The surface that the binder covers on this target, a HEPN domain-containing protein from Enterobacterales, is mostly helical: a greasy strip edged with charged residues, with the flexible start of the chain lying alongside. The binder is an 82-residue minibinder built from short helices. Every structure and every binding effect described here is computed; nothing has been measured in a laboratory.

The target chain, possibly one domain of a longer protein, reads: MAKLPFTKQELTRAWRDATAVSNVEARQNPHRLLLFYAVECGLKAVFLTQRNLDIIDEDNAVILSHDLNKIANLVLLPKAQLLPEGVSMKNCNINKTSTPRNCHVSQLNQVWRYGGKLTGPGTITDLMLEQKLLQINAWINKEL

The starting binder reads: SSSFSGLSDKQALKAALKLMRKWFEENGLLSGLPPDFLRLLDSPEDEDAFDEREALSNSFFRMMFRMFFEDDPAFYRRVFGS

The two are predicted to dock like this:
């Protein structure tokens, strides 16, 4: 599937604008979804900056997916700032059986797009991930 | 080949902008949008204001379009691929 090409300047602008739009009191899932895409744009802009590239080509578009930790590792984000690899949504009932829903970090946009809530064991919440995304954004701002 | 299959490319893009506008309005986000993007969201209501090339070159629109429609690859390709 062909990816929509973006220049470094377009990614930087999108990062800055989406960050600003998402900056509201007491964020909900729509605002977290915007923040997710802002951080992805920002990490891609850092990727291009570090490599002195202007555009994400087709080969890099395959690598630079919704797995924010994969992009973060490529740009050498400090390990302590990486998102947790796995999180859990509220159990759902399948055939009257309460069934766990474990999600990979690359699926956070889907969780927040469809109104999911992170409530599973281990106490990783939507607010905790929101705060980690804000910390990554602060790092991006220093690198751009 | 879903809700937009019976529309021209221009009509489909207008429908997408109206859907985006509704989403921002429902979430209380209209007032915080970049002015050029807000003008673009309002442009389907004004025959003379709507400019497809301006929409497709707006970086915030392109990110939002990806956010809303990346799970519909046929439509995504229709608008940004060839």
């Amino acid at each position: 599937m062909a990816k929509l090409p973006f220049t470094k300047q377009e990614l930087t602008r999108a990062w800055r604008d989406a960050t600003a739009v998402s900056n509201v009191e007491a964020r909900q899932n729509p605002h977290r979804l915007l923040l997710f895409y802002a951080v992805e744009c920002g990490l891609k802009a850092v990727f291009l900056t570090q490599r002195n590239l202007d555009i994400i080509d087709e080969d890099n578009a395959v690598i630079l997916s919704h797995d924010l930790n994969k992009i973060a590792n490529l740009v050498l984000l400090p390990k302590a700032q990486l998102l947790p690899e796995g999180v859990s949504m509220k159990n759902c009932n399948i055939n009257k059986t309460s069934t766990p829903r474990n999600c990979h970090v690359s699926q956070l946009n889907q969780v927040w797009r469809y109104g999911g809530k992170l409530t599973g064991p281990g106490t990783i919440t939507d607010l905790m991930l929101e705060q980690k995304l804000l910390q990554i954004n602060a790092w991006i701002n220093k690198e751009l | 080949s879903s809700s937009f299959s019976g529309l021209s490319d221009k009509q489909a893009l207008k429908a997408a902008l109206k859907l985006m506008r509704k989403w921002f309005e429902e979430n209380g986000l209209l007032s915080g949008l970049p002015p050029d993007f807000l003008r673009l969201l309002d442009s389907p209501e004004d025959e003379d204001a709507f400019d497809e090339r301006e929409a497709l070159s707006n970086s915030f629109f392109r990110m939002m379009f990806r956010m809303f429609f990346e799970d519909d690859p046929a439509f995504y390709r229709r608008v940004f691929g060839s």

On the target, A14, A18, V21, L33, L34, Y37 and C41 form the greasy strip. Around it sit the acids E10, D17 and E40 and the bases R13, K44 and R113, while M1 to F6 make up the loop at the chain's start. The binder's helix 4 does most of the work. Its F60, M63 and M67 lie on the greasy strip, R62 and R66 pair with target E10 and E40, and E70, just past the helix, meets Y37, H66 and R113. Helix 1 and the loop after it add W23, N27, L29 and L33 near target V21, P30, H31 and L34. Helix 5 reaches the target's first loop through F80.

Trial 1 makes one mutation in helix 4, M67→Q. It is predicted to be strongly deleterious, and the running best stays as it is. M67 packs against target L33, L34 and Y37, and its backbone hydrogen-bonds to R113. With Q67 the model finds no placement it trusts, so new contacts can't be read. A likely reason is that a polar amide is a poor substitute for a greasy side chain among leucines.

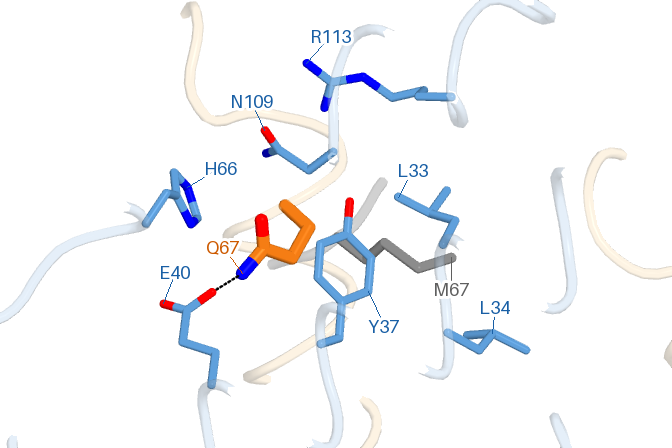
Close-up of M67→Q, old side chain gray, new one orange, with target residues L33, L34, Y37, E40, H66, N109 and R113 in blue. Throughout, dashed lines are the polar contacts of just the one model drawn; the text counts only contacts that most of the models share.

Trial 2 turns to helix 5 with Y76→L. The mutation is predicted to be neutral, so the running best is kept. Y76 only grazes target A2 and L4, and L76 has no lasting contact at all. R62 also loses its salt bridge with E10, and R66 its hydrogen bond to H66. Little seems to have depended on the tyrosine.

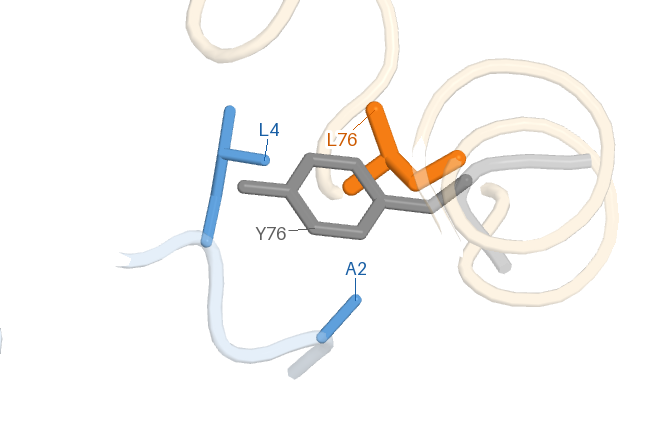
Close-up of Y76→L with target residues A2 and L4.

Trial 3 combines N27→L, L29→F, L33→Y and D71→I. Together they are expected to give a much weaker binder, and the running best is unchanged. In it, N27 packs on target P30, L29 on V21 and H31, and L33 on V21, while D71 lightly touches R113 and Y114. The variant has no reliable pose, so the contacts can't show which of the four is at fault.

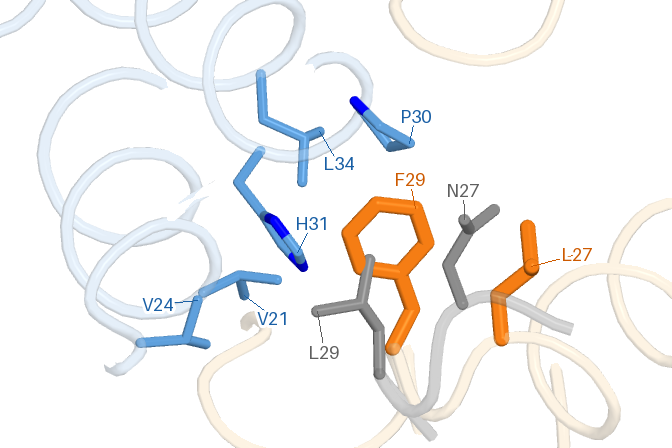
Close-up of N27→L and L29→F, the variant laid onto the earlier design's pose, with target residues V21, V24, P30, H31 and L34.

Trial 4 is E70→R, in the loop after helix 4. Predicted binding is far weaker, and the running best stands. E70 hydrogen-bonds to target Y37 and H66, packs on both, and forms a salt bridge with R113. The variant yields no dependable pose. Reversing the charge would set arginine against arginine, which probably accounts for much of the loss.

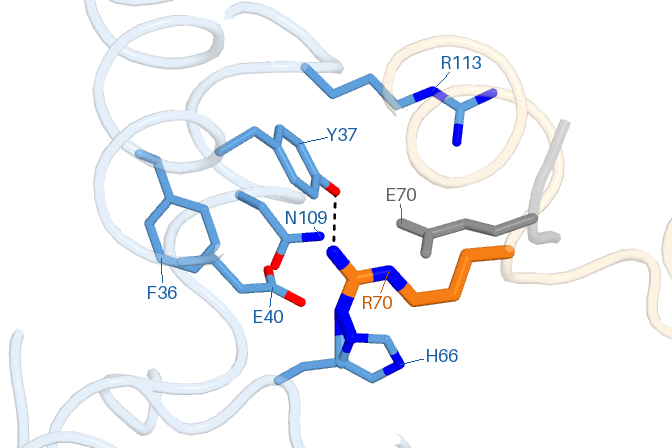
Close-up of E70→R with target residues F36, Y37, E40, H66, N109 and R113.

Trial 5 is S59→P, in helix 4. The modelled interaction gets stronger, and P59 is carried forward in the new running best. S59 packs only on target E10; P59 packs on both E10 and R13. The bulkier, less polar ring plausibly covers more of these two side chains.

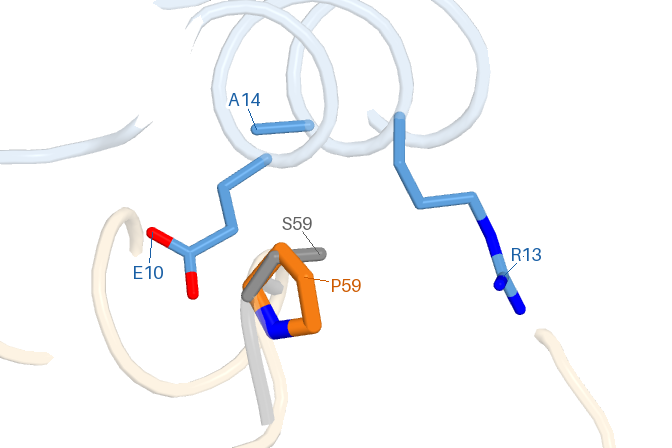
Close-up of S59→P with target residues E10, R13 and A14.

Trial 6 brings L29→I, L33→Y, D71→W and R77→F. As a set they are predicted to be neutral, and none is kept. I29 holds the same packing on target V21 and H31 as leucine did, as its similar size and greasiness would suggest. Y33 loses the packing on V21, W71 loses a salt bridge with R113, and position 77 has no steady contact before or after.

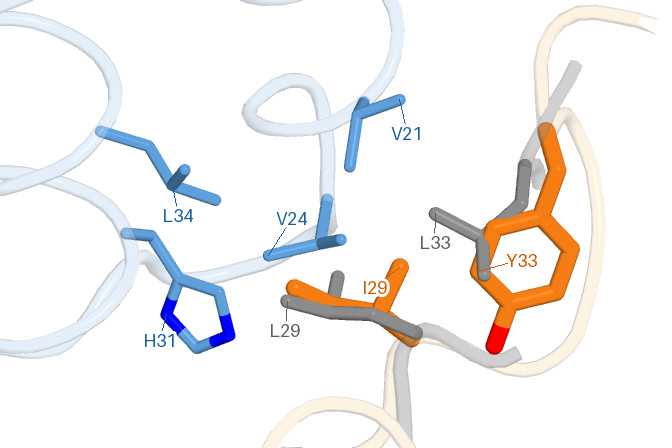
Close-up of L29→I and L33→Y with target residues V21, V24, H31 and L34.

Trial 7 joins P34→R, R62→M, M67→I and F80→I. The combination is expected to be a much weaker binder, and the running best remains. M62 keeps packing on target F6 but gives up R62's packing on L4, its hydrogen bond to the backbone of P5 and its salt bridge with E10. R34 scarcely meets D17, where P34 packs. I67 keeps M67's contacts, and I80 gains packing on L4. The lost charge pairing at 62 may contribute, but the set doesn't isolate it.

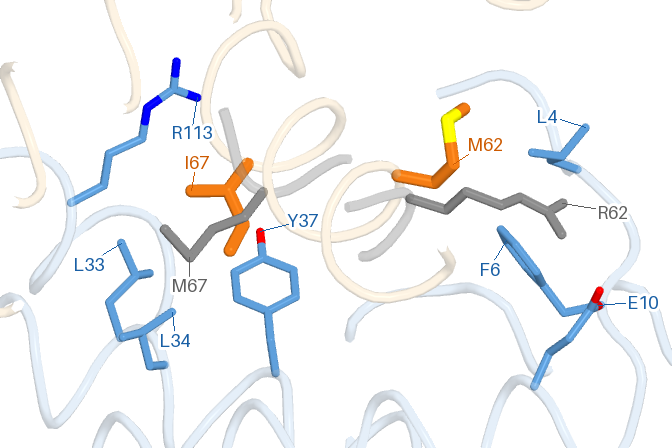
Close-up of R62→M and M67→I with target residues L4, F6, E10, L33, L34, Y37 and R113.

Trial 8 pairs P44→A in helix 2 with R62→K in helix 4. Predicted binding is stronger, and both mutations enter the running best. Position 44 touches nothing on the target in either form. K62 keeps the hydrogen bond to the backbone of P5 and the salt bridge with E10, and packs on F6 and E10, though no longer on L4. Lysine preserves the positive charge, but the contacts don't say which mutation brings the gain.

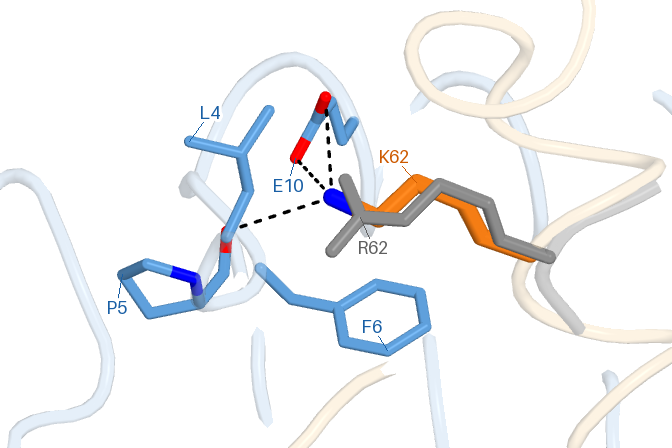
Close-up of R62→K with target residues L4, P5, F6 and E10.

Trial 9 tests D9→N, E47→D, K62→R and V79→L. The set is predicted to be neutral, and the running best stays put. R62 retains the packing on target F6 and the salt bridge with E10, but not the hydrogen bond to P5. N9 loses D9's packing on M1, and D71 loses its salt bridge with R113. Either long basic side chain seems able to serve opposite E10.

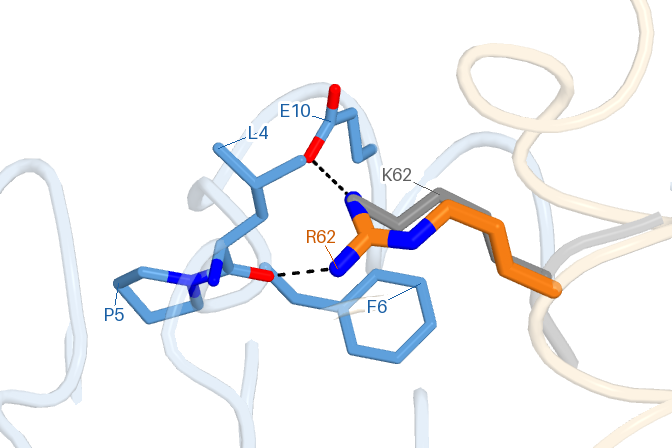
Close-up of K62→R with target residues L4, P5, F6 and E10.

Trial 10 is M63→I with G81→E. Little changes in predicted binding, and neither mutation is adopted. M63 packs on target A14, A18, Y37 and C41; I63 exchanges A18 for F6 and keeps the rest. E81, like G81, only skims the first loop. One greasy side chain replacing another probably explains the small effect.

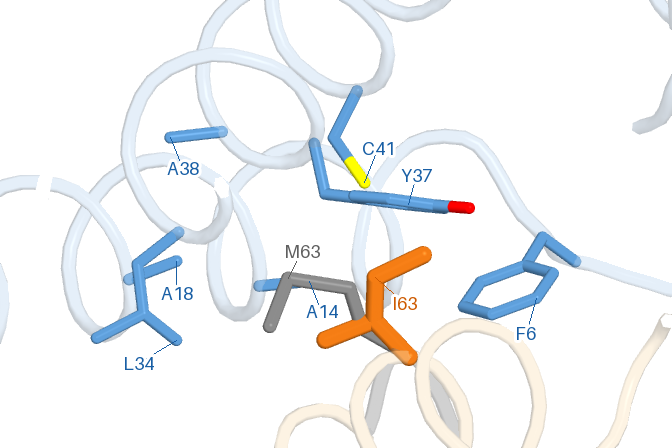
Close-up of M63→I with target residues F6, A14, A18, L34, Y37, A38 and C41.

Trial 11 changes D9→E, F24→L, R78→G and F80→L. The modelled interaction is essentially unchanged, so the running best holds. L80 packs on target L4 and gains a backbone-to-backbone hydrogen bond with it, where F80 just brushes K3. E9 loses the packing on M1, and L24 loses a faint touch on V21. Gains and losses may offset each other here.

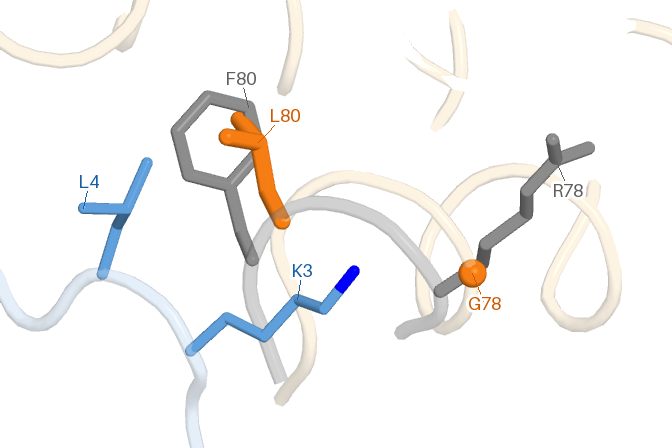
Close-up of R78→G and F80→L with target residues K3 and L4.

Trial 12 is N27→H alone, in helix 1. It is predicted to be neutral and is not carried forward. H27 still packs on target P30, but the hydrogen bond from the residue's backbone to H31 disappears, as does L29's packing on V21. W23 and M64 pick up packing on L34. The kept contact with P30 may be enough.

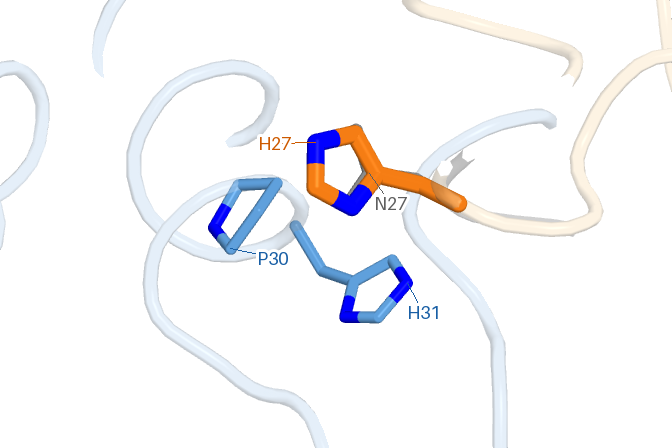
Close-up of N27→H with target residues P30 and H31.

Trial 13 is K62→V alone. It is expected to be a weaker binder, and K62 stays in the running best. V62 packs on target L4 and F6 but has neither the salt bridge with E10 nor the hydrogen bond to the backbone of P5. A short, uncharged side chain can't answer the acid, and that probably costs more than the packing returns.

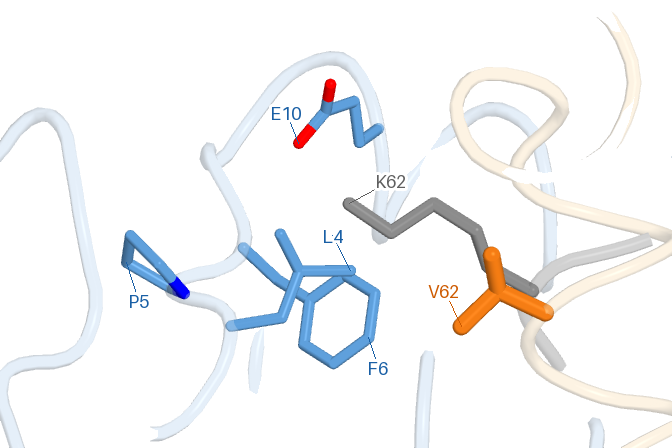
Close-up of K62→V with target residues L4, P5, F6 and E10.

Trial 14 gathers E52→D, P59→A, F60→L and R66→K. Together they are predicted to be strongly deleterious, and the running best is untouched. P59 packs on target E10 and R13, F60 on D17, A18 and V21, and R66 pairs with E40 despite K44 nearby. No trustworthy pose emerges for the variant, so the damage can't be assigned to one position.

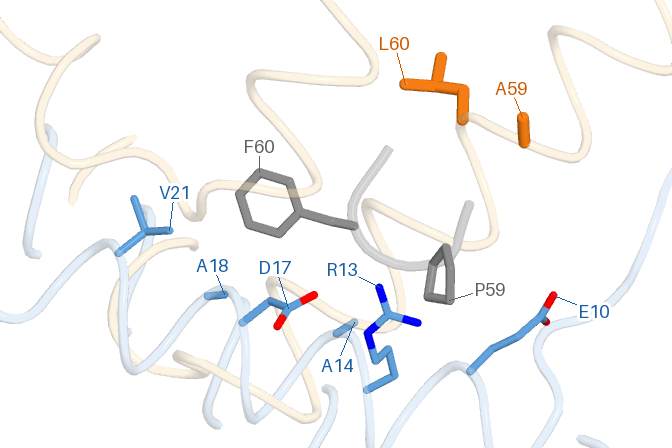
Close-up of P59→A and F60→L, the variant laid onto the earlier design's pose, with target residues E10, R13, A14, D17, A18 and V21.

Trial 15 makes F68→Y and R77→N. Predicted binding stays level, and the running best is retained. Y68 grazes target R113 just as F68 does, and position 77 remains out of contact. Neither site appears to carry much of the interface.

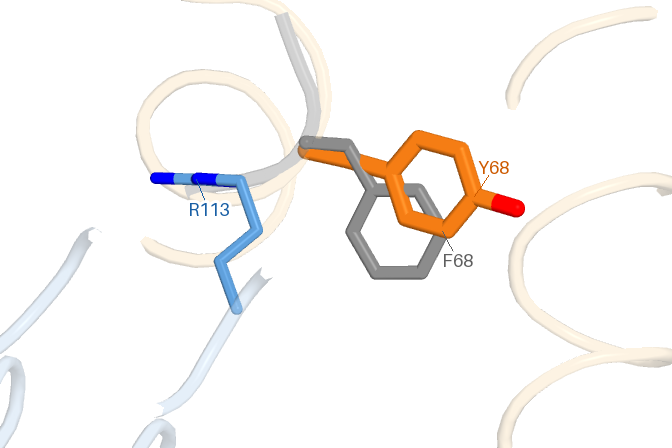
Close-up of F68→Y with target residue R113.

Trial 16 couples K62→Q with E70→D. The pair is predicted to bind far more weakly, and the running best stays. Q62 keeps only packing on target F6. D70 holds its salt bridge with R113 and its hydrogen bonds to Y37 and H66, adds one to N109, but no longer packs on Y37. Losing the charge at 62 is a plausible cause; the shorter acid at 70 could also matter.

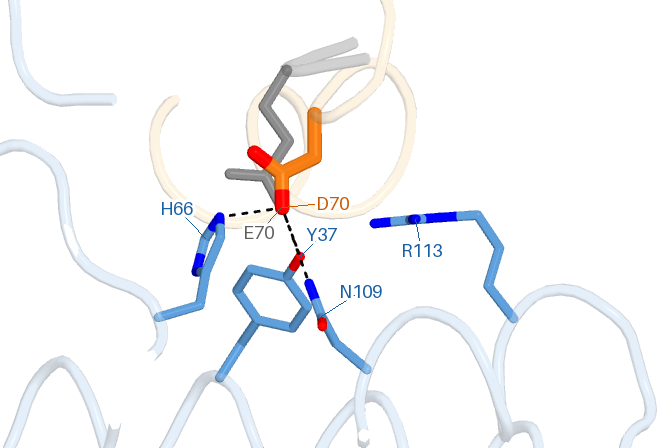
Close-up of E70→D with target residues Y37, H66, N109 and R113.

Trial 17 carries D9→S, F68→L, D71→T and G81→D. Overall they are predicted to be neutral, and the running best persists. T71 swaps D71's salt bridge with target R113 and hydrogen bond to Y114 for packing on R113. D81 gains a salt bridge with K3, and S9 drops the packing on M1. The new charge pair may balance the lost one.

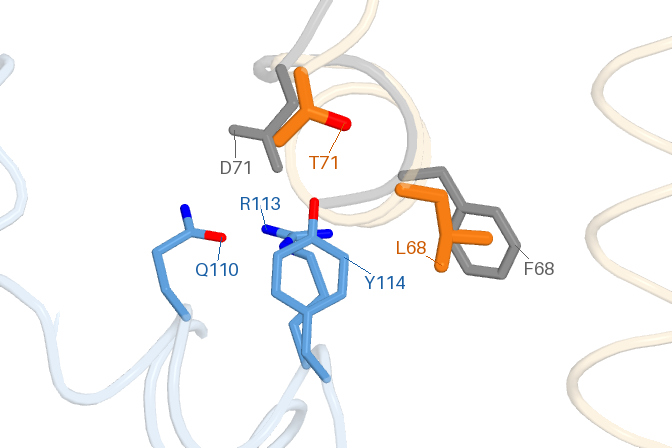
Close-up of F68→L and D71→T with target residues Q110, R113 and Y114.

Trial 18 brings L13→A, E52→L, Y76→I and R77→E. The modelled interaction is stronger, and all four mutations join the running best. I76 packs on target A2, where Y76 only brushes F6, and F80 now packs on L4. A13 and L52 give up slight touches on M1, E77 makes no steady contact, and D71 loses its salt bridge with R113. These modest shifts don't clearly explain the gain.

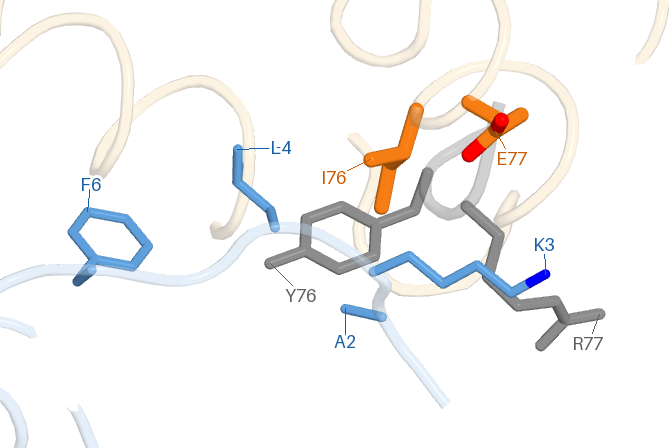
Close-up of Y76→I and R77→E with target residues A2, K3, L4 and F6.

The design from trial 18 is the overall best, and it is predicted to be a far stronger binder than the start. It carries L13→A, P44→A, E52→L, S59→P, R62→K, Y76→I and R77→E: SSSFSGLSDKQAAKAALKLMRKWFEENGLLSGLPPDFLRLLDSAEDEDAFDLREALSNPFFKMMFRMFFEDDPAFIERVFGS

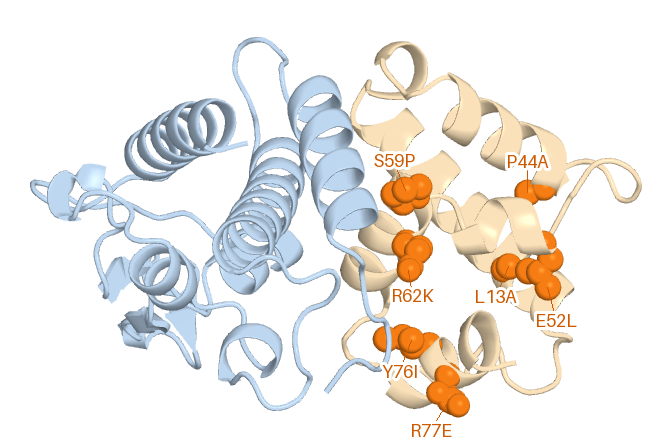
The whole final complex, target pale blue and binder pale orange, with the side chains that differ from the start as orange spheres.

The predictions favor a binder whose helix 4 sets greasy side chains on the target's greasy strip and charged ones at its edges. Position 67 wants a greasy residue, and glutamine there is costly. Position 63 accepts methionine or, in a neutral pair, isoleucine. F60 is best left alone, though its only replacement came in a group. At 59, proline improves on serine. At 62, a long basic side chain suits target E10: lysine and arginine both appear in good designs, while valine alone weakens binding. Position 70 needs an acid facing R113; glutamate is the safe choice, since arginine fails and aspartate was tried only beside another mutation.

Elsewhere there is more freedom. N27 tolerates histidine, and 29 appears to accept isoleucine. Positions 68 and 71 changed within neutral sets, so their contacts with R113 look dispensable. Gaining F80's packing on L4 accompanies better, unchanged and worse predictions alike, so that contact alone is a poor guide. The main things to avoid are a polar side chain at 67, a positive charge at 70, and the loss of positive charge at 62.